User: My target is a bacterial mRNA interferase toxin of the RelE/StbE family, from a type II toxin-antitoxin system. The binder is a nanobody.

Target sequence: MTRVDLSPIKKELYKLPSFIILKLYRWIDGVEKDGIEEMRKIPGFHDEPLKGKRSGTRSIRLNRSYRAIYSEHSENDLEIICIEEVNKHEY

Starting nanobody: QVQLVESVGGLVQPGDSLRLSCAASGPTFDDYDFAWFRQVPGKEREFVSHIFSFGATLYADSVEGRFTISRDSAKRTVYLQMNTLAPEDTAAYYCAATSPDRFRRLFGGNYDSWGQGTLVTVSS

Backbone model:
């Protein structure tokens, strides 16, 4: 069973545009229904591992400007996908 | 524990508007998120709209631009304003509430409390 943990970004959700919140929750629904491996196959999310200080985490692209950073854990036979950050990336 | 009671729905014509309300009893109205779902008999329950405790709103694609969710803390009431109704909007409408927790889900119907539902019929 897979669950997505939003605790690290809970207090920051209000700062996000509604269309980003919607995209994030669409991804969350997919992860919990189909699993993280199937969601990684969707090209539009550009799921990729991060390196350096963030090694062990992965990012997805919510749109051109916003990304979510997540990690994977296990708790009590539950697979946990933890959303660590949602950042606006400016060029 | 939150108890939810929807207003009486109705029978309307295509193009009409209707406003549903959902009275929420309990001491922590401002801490809850609320949502509306709908269900046609024999089909799966469908997400309609969600309003966060901080005021942001989300809509299913099928209703965006036509429906508006809102909340009134003073009246402890959640509303669904439904404009430009079409026969496809005919369903039992349910309000739902959840407190924020570690595992927030919106579209799968994992809400803590549900109303009994109210029928909205849009004639064809």

What is the site like?

Reply: It is mostly helical, with hydrophobic target residues such as Ile21, Leu22 and Tyr25 near charged ones such as Arg26, Asp29 and Glu32. The nanobody meets it with CDR2 and CDR3. Numbering runs sequentially along each chain, without an antibody scheme. All structures and outcomes here are computed predictions, not assay measurements.

User: The first round makes T57S and R102H. Binder Thr57 grazes target Ser18, while Arg102 forms salt bridges with target Asp5 and Glu75 and a backbone hydrogen bond with Leu6. Does the variant gain or lose affinity?

Reply: It gains predicted affinity and becomes the parent sequence, the basis for further edits. Ser57 still grazes Ser18, and His102 has no stable partner. Binder Phe103 leaves target Arg3, Val4 and Asp5 for Tyr25, and the backbones of binder Pro100 and Phe103 hydrogen-bond to target Lys10. Releasing the arginine may let CDR3 settle better, though neither edit is tested alone.

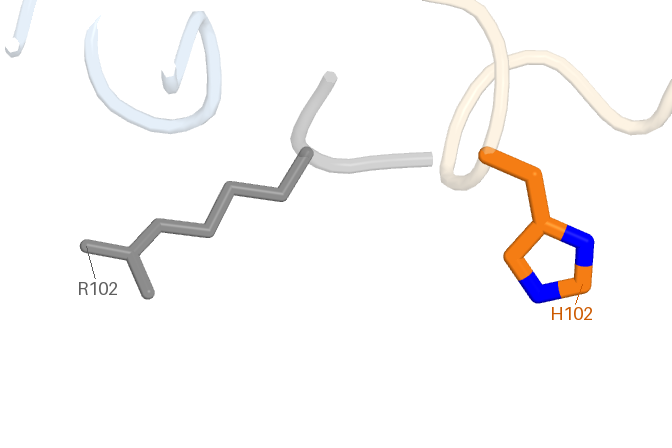
R102H, with the old binder overlaid on the new pose, the old side chain gray and the new orange; target residues, blue in close-ups, are too distant to appear. Each close-up shows one of several predicted models, with close polar atoms joined by dashes; the text follows the consensus of the predictions, so the two can differ.

User: How would binding shift with F52W and R104I? Binder Phe52 rests on target Ile21 and Tyr25, and Arg104 lies against target Arg3 and pairs with Glu32.

Reply: It would likely weaken greatly, and no reliable pose is predicted. Tryptophan may be too bulky here, and isoleucine cannot form the salt bridge, but either could be responsible.

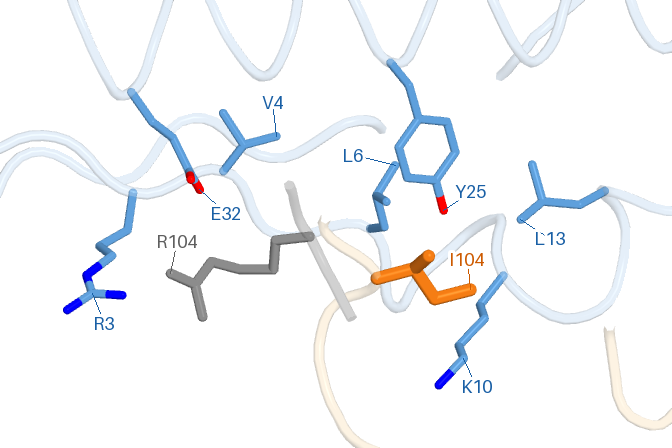
R104I, with target residues including Arg3, Tyr25 and Glu32.

User: Binder Pro100 hydrogen-bonds to target Lys10 through its backbone. What happens with P100A?

Reply: Predicted binding decreases. Ala100 hardly reaches Lys10, and binder Phe103 loses its own Lys10 bond and its Tyr25 contact, returning to target Val4 and Asp5. Losing both bonds to Lys10 as the loop shifts may be the cost.

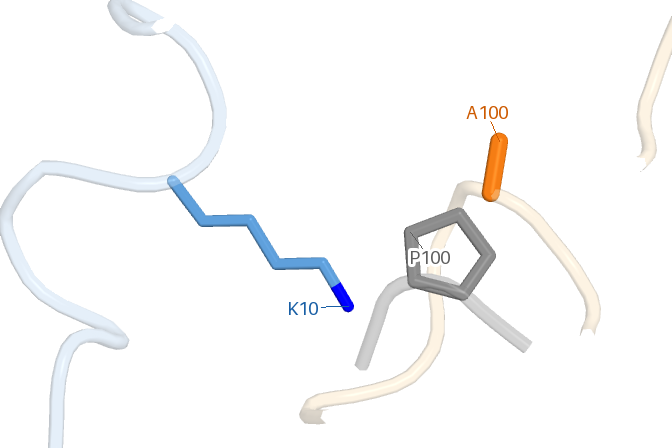
P100A beside target Lys10.

User: Binder Phe54 nestles against target Leu13, Tyr14 and Ile21. Is the effect of F54Y on affinity positive, negative or null?

Reply: Negative, in the prediction. Tyr54 keeps only Tyr14. Binder Arg105 also loses its salt bridge to target Asp29, although the backbones of binder Leu106 and Phe107 gain bonds to that residue. The added hydroxyl probably suits this hydrophobic patch poorly.

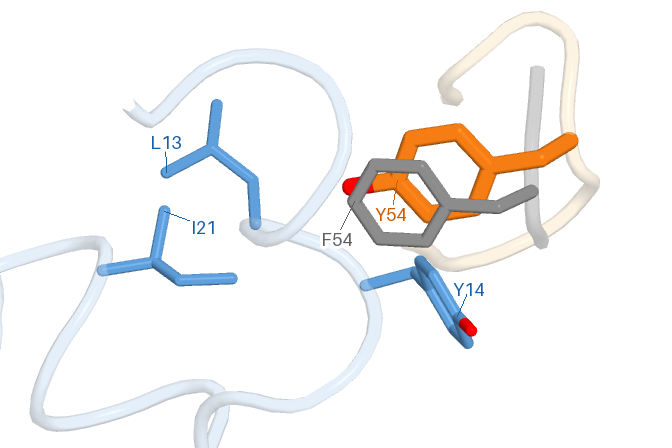
F54Y among target Leu13, Tyr14 and Ile21.

User: Binder Phe107 lies across target Leu22, Arg26 and Asp29. Might F107P bind more poorly?

Reply: Yes, much poorer binding is expected, with no dependable pose. Proline removes the aromatic ring and constrains the backbone, and either change could unseat the loop.

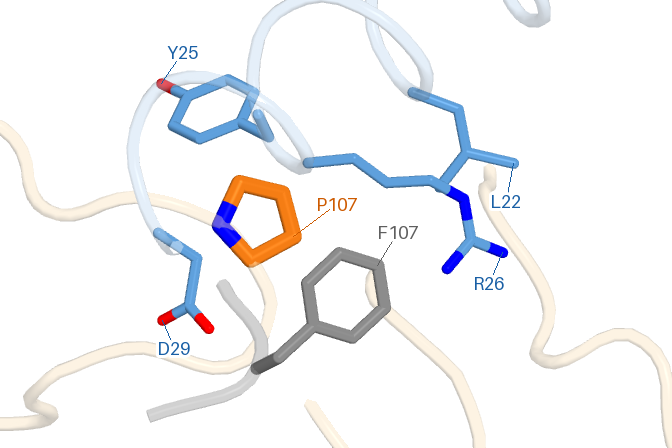
F107P overlaid on the parent's pose, with target Leu22, Tyr25, Arg26 and Asp29.

User: Does F103W with F107M impair binding? Binder Phe103 touches target Tyr25 and bonds to Lys10, and Phe107 has the contacts just described.

Reply: Yes, predicted binding is severely impaired, and the nanobody's placement becomes uncertain. A larger ring at 103 may crowd the interface, or flexible methionine may replace the flat ring at 107 poorly.

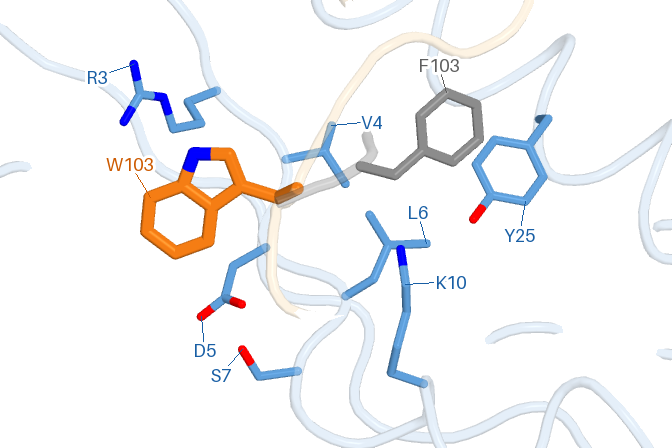
F103W overlaid on the parent's pose, with target residues including Val4, Lys10 and Tyr25.

User: Binder Ala56 only brushes target Ser18. Does A56T gain or lose affinity against the parent sequence?

Reply: It gains a great deal of predicted affinity, so A56T joins the parent sequence. Thr56 now sits firmly against Ser18, with no other change in contacts. The somewhat larger side chain probably fills space that alanine leaves empty.

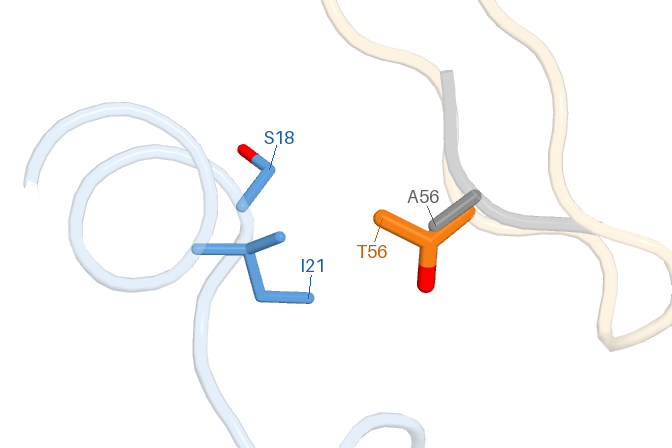
A56T beside target Ser18 and Ile21.

User: In this parent, binder Leu106 leans on target Tyr25, and Phe107 on target Arg26 and Asp29. How would binding shift with L106I and F107Y?

Reply: It is predicted to weaken sharply. Ile106 still meets Tyr25, while Tyr107 touches Tyr25, Arg26 and Asp29 and adds a hydrogen bond to Arg26. These contacts don't explain the loss.

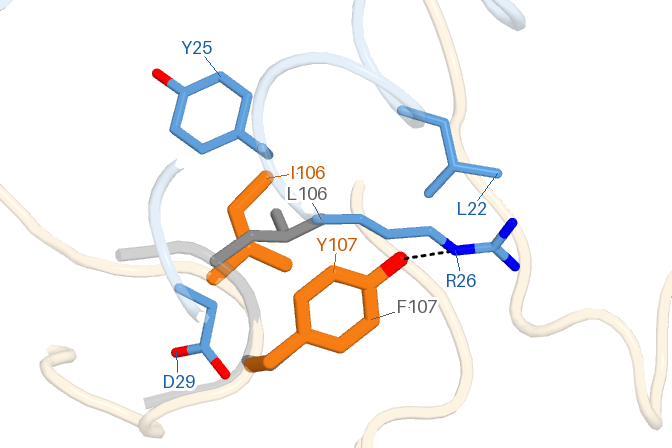
L106I and F107Y with target Leu22, Tyr25, Arg26 and Asp29.

User: What happens if L106V alone replaces that leucine against target Tyr25?

Reply: Modelled binding decreases. Val106 retains the contact, so the difference may lie in fit: valine is shorter and branches closer to the backbone.

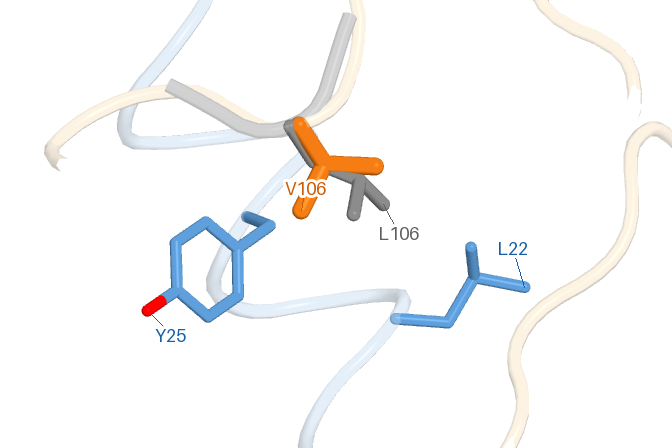
L106V near target Leu22 and Tyr25.

User: Binder Arg105 forms a salt bridge with target Asp29 and touches Glu32, while Phe107 rests on Arg26 and Asp29. Is R105Q with F107V positive, negative or null for affinity?

Reply: Negative, as computed. Gln105 hydrogen-bonds to Glu32, and the backbones of binder Leu106 and Val107 bond to Asp29. These bonds apparently cannot make up for losing the charge and the ring together.

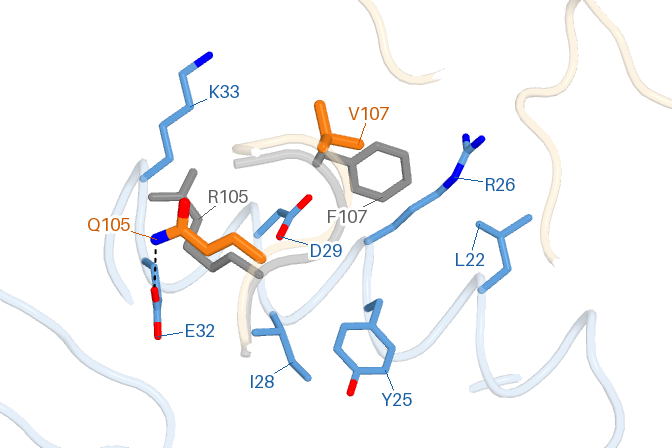
R105Q and F107V with target residues including Arg26, Asp29 and Glu32.

User: Might F107N alone, replacing the ring on target Arg26 and Asp29, bind more poorly?

Reply: Yes, poorer binding is expected. Binder Asn107 and Leu106 make backbone bonds to Asp29, but the ring's packing is gone, as is binder Arg105's salt bridge to Asp29. Phenylalanine may both cover the helix and help position its neighbours.

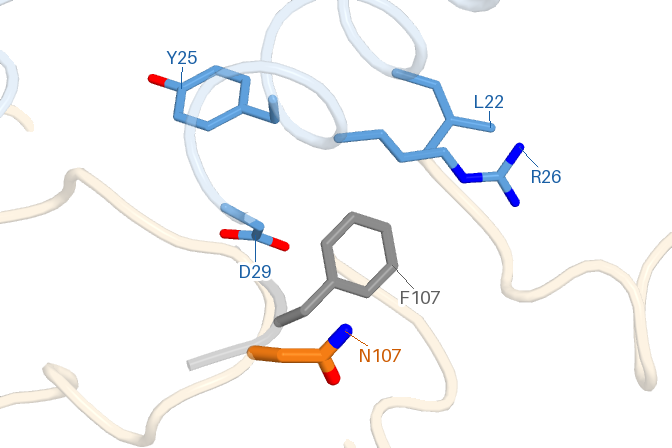
F107N with target Leu22, Tyr25, Arg26 and Asp29.

User: Does the same F107N edit combined with R104K impair binding? Binder Arg104 touches target Arg3 and pairs with Glu32.

Reply: Yes, predicted binding is heavily impaired, and no trustworthy pose emerges. Since F107N alone costs less, R104K seems to add harm in this setting. Lysine keeps the charge but lacks arginine's reach and broad hydrogen-bonding tip.

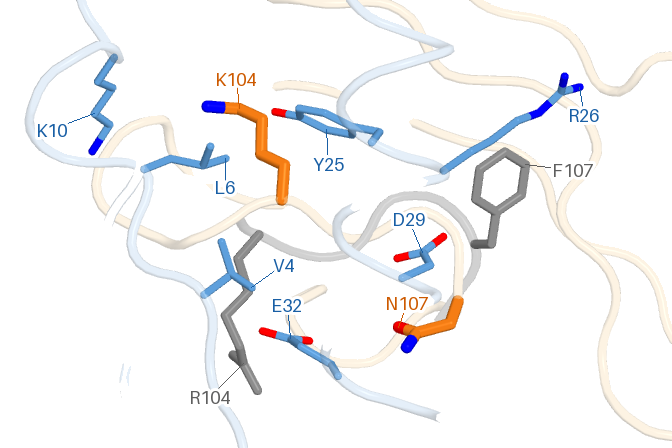
R104K and F107N with target residues including Tyr25, Asp29 and Glu32.

User: Binder Leu58 contacts target Ser18, Ile21 and Leu22, and Pro100 has its backbone bond to target Lys10. Do L58V and P100S together gain or lose affinity?

Reply: They gain predicted affinity, and both enter the parent sequence. Val58 keeps Ser18 and Leu22, while Ser100 only skims Lys10. Binder Phe103 leaves target Tyr25, and binder Arg105 approaches the like-charged target Lys33. The contacts don't account for the gain, and neither edit can be credited alone. Unlike with P100A, Phe103 keeps its Lys10 bond, which may make losing the proline tolerable.

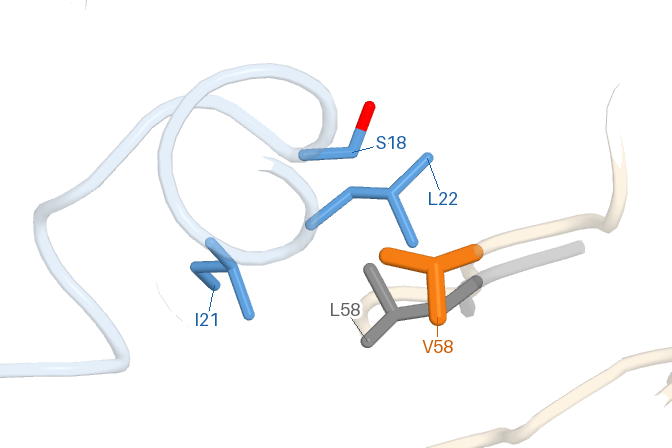
L58V with target Ser18, Ile21 and Leu22.

User: Binder Leu106 still rests on target Tyr25. How would binding shift with L106I by itself?

Reply: The prediction is that it weakens. Ile106 keeps Tyr25, binder Thr56 and Val58 gain contact with target Ile21, and binder Arg104 bonds to the backbone of target Val4. None of that explains a loss, but isoleucine shares valine's branching near the backbone, which may fit badly here.

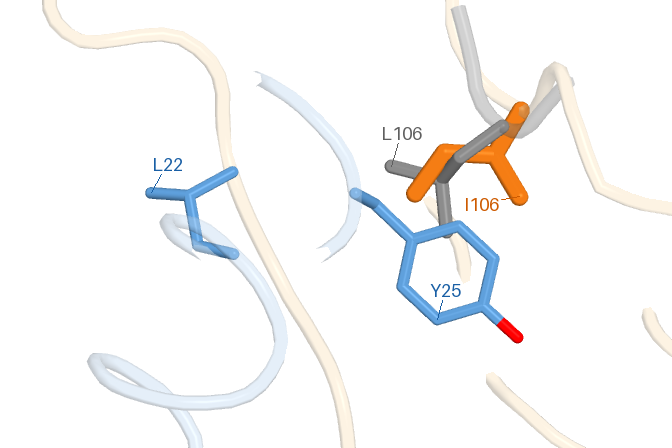
L106I near target Leu22 and Tyr25.

User: And what happens with L106R, at that same contact with target Tyr25?

Reply: Predicted binding decreases steeply, leaving no convincing pose. A long, charged side chain is probably hard to accommodate where leucine meets the aromatic ring.

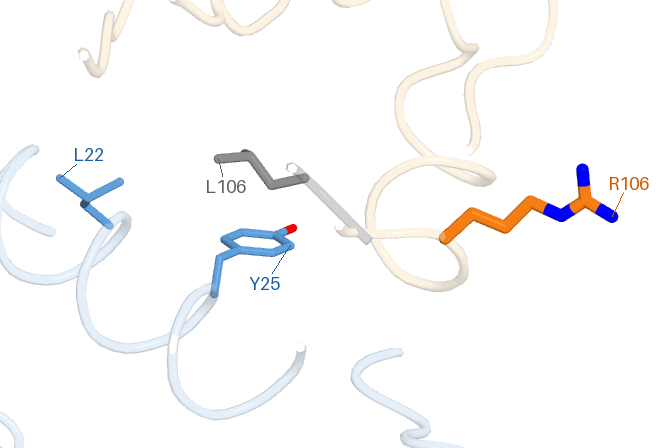
L106R overlaid on the parent's pose, with target Leu22 and Tyr25.

User: Binder Phe52 sits on target Ile21 and Tyr25, and Arg104 on target Arg3 and its salt-bridge partner Glu32. Is the effect of F52T with R104G positive, negative or null?

Reply: Strongly negative for predicted affinity, and the complex cannot be modelled with confidence. Threonine offers much less hydrophobic surface, and glycine removes the charge while loosening the loop. This round cannot separate their effects.

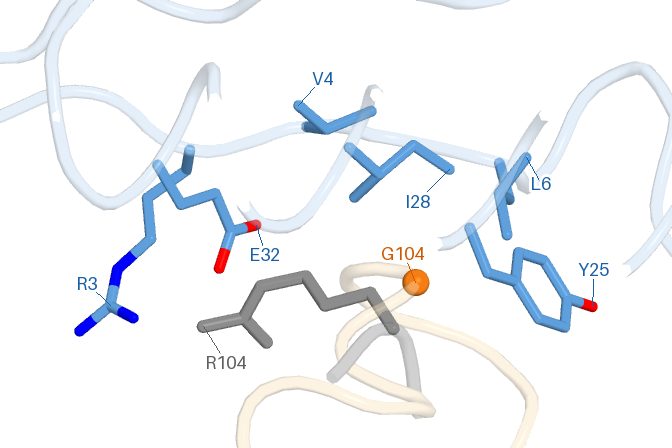
R104G with target residues including Arg3, Ile28 and Glu32.

User: Does S100M with R105K impair binding? Binder Ser100 skims target Lys10, and Arg105 bridges to target Asp29 and Glu32, close to Lys33.

Reply: Yes, computed binding is greatly impaired. Lys105 pairs only with Glu32, binder Phe52 loses target Tyr25, and binder Arg104 packs less against Glu32. Binder Met100 and Asp101 gain backbone bonds to Lys10, and Phe103 regains Tyr25. Lysine's failure to span both acids may matter, but methionine could contribute too.

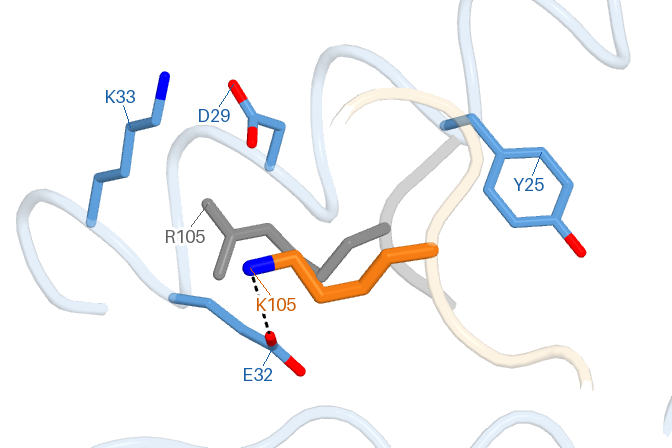
R105K with target Tyr25, Asp29, Glu32 and Lys33.

User: Which design comes out best overall?

Reply: The one carrying A56T, T57S, L58V, P100S and R102H. It is predicted to bind far better than the starting nanobody, with a confidently modelled interface.

Final sequence: QVQLVESVGGLVQPGDSLRLSCAASGPTFDDYDFAWFRQVPGKEREFVSHIFSFGTSVYADSVEGRFTISRDSAKRTVYLQMNTLAPEDTAAYYCAATSSDHFRRLFGGNYDSWGQGTLVTVSS

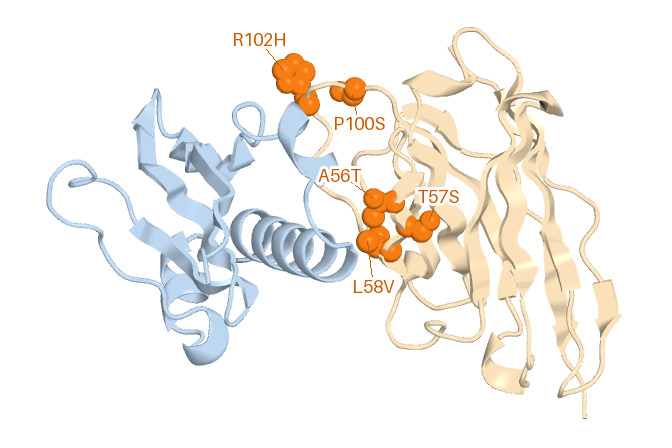
The whole final complex, with the target pale blue, the binder pale orange and side chains that differ from the start as orange spheres.

User: What does this target want from a binder?

Reply: In CDR2, the predictions favor hydrophobic rings: Phe52 on target Ile21 and Tyr25, and Phe54 on target Leu13, Tyr14 and Ile21. Beside them, modest side chains cover target Ser18 and Leu22, with Thr56 giving the clearest single gain and Val58 arriving as part of a favorable pair.

In CDR3, they favor Leu106 against target Tyr25, Phe107 across the neighbouring helix surface, and Phe103's backbone bonded to target Lys10. Binder Arg104 pairs with target Glu32, and Arg105 with both Asp29 and Glu32, while framework Asp61 pairs with target Arg26. The case for binder positions 52, 103, 104 and 105 is less certain, since they change only in paired edits.

The predictions argue against a hydroxyl on the ring at 54, early branching or charge at 106, and giving up the phenylalanine at 107 or the arginines at 104 and 105. Extra hydrogen bonds often fail to rescue such edits, so they favor preserving side-chain shape over simply adding contacts.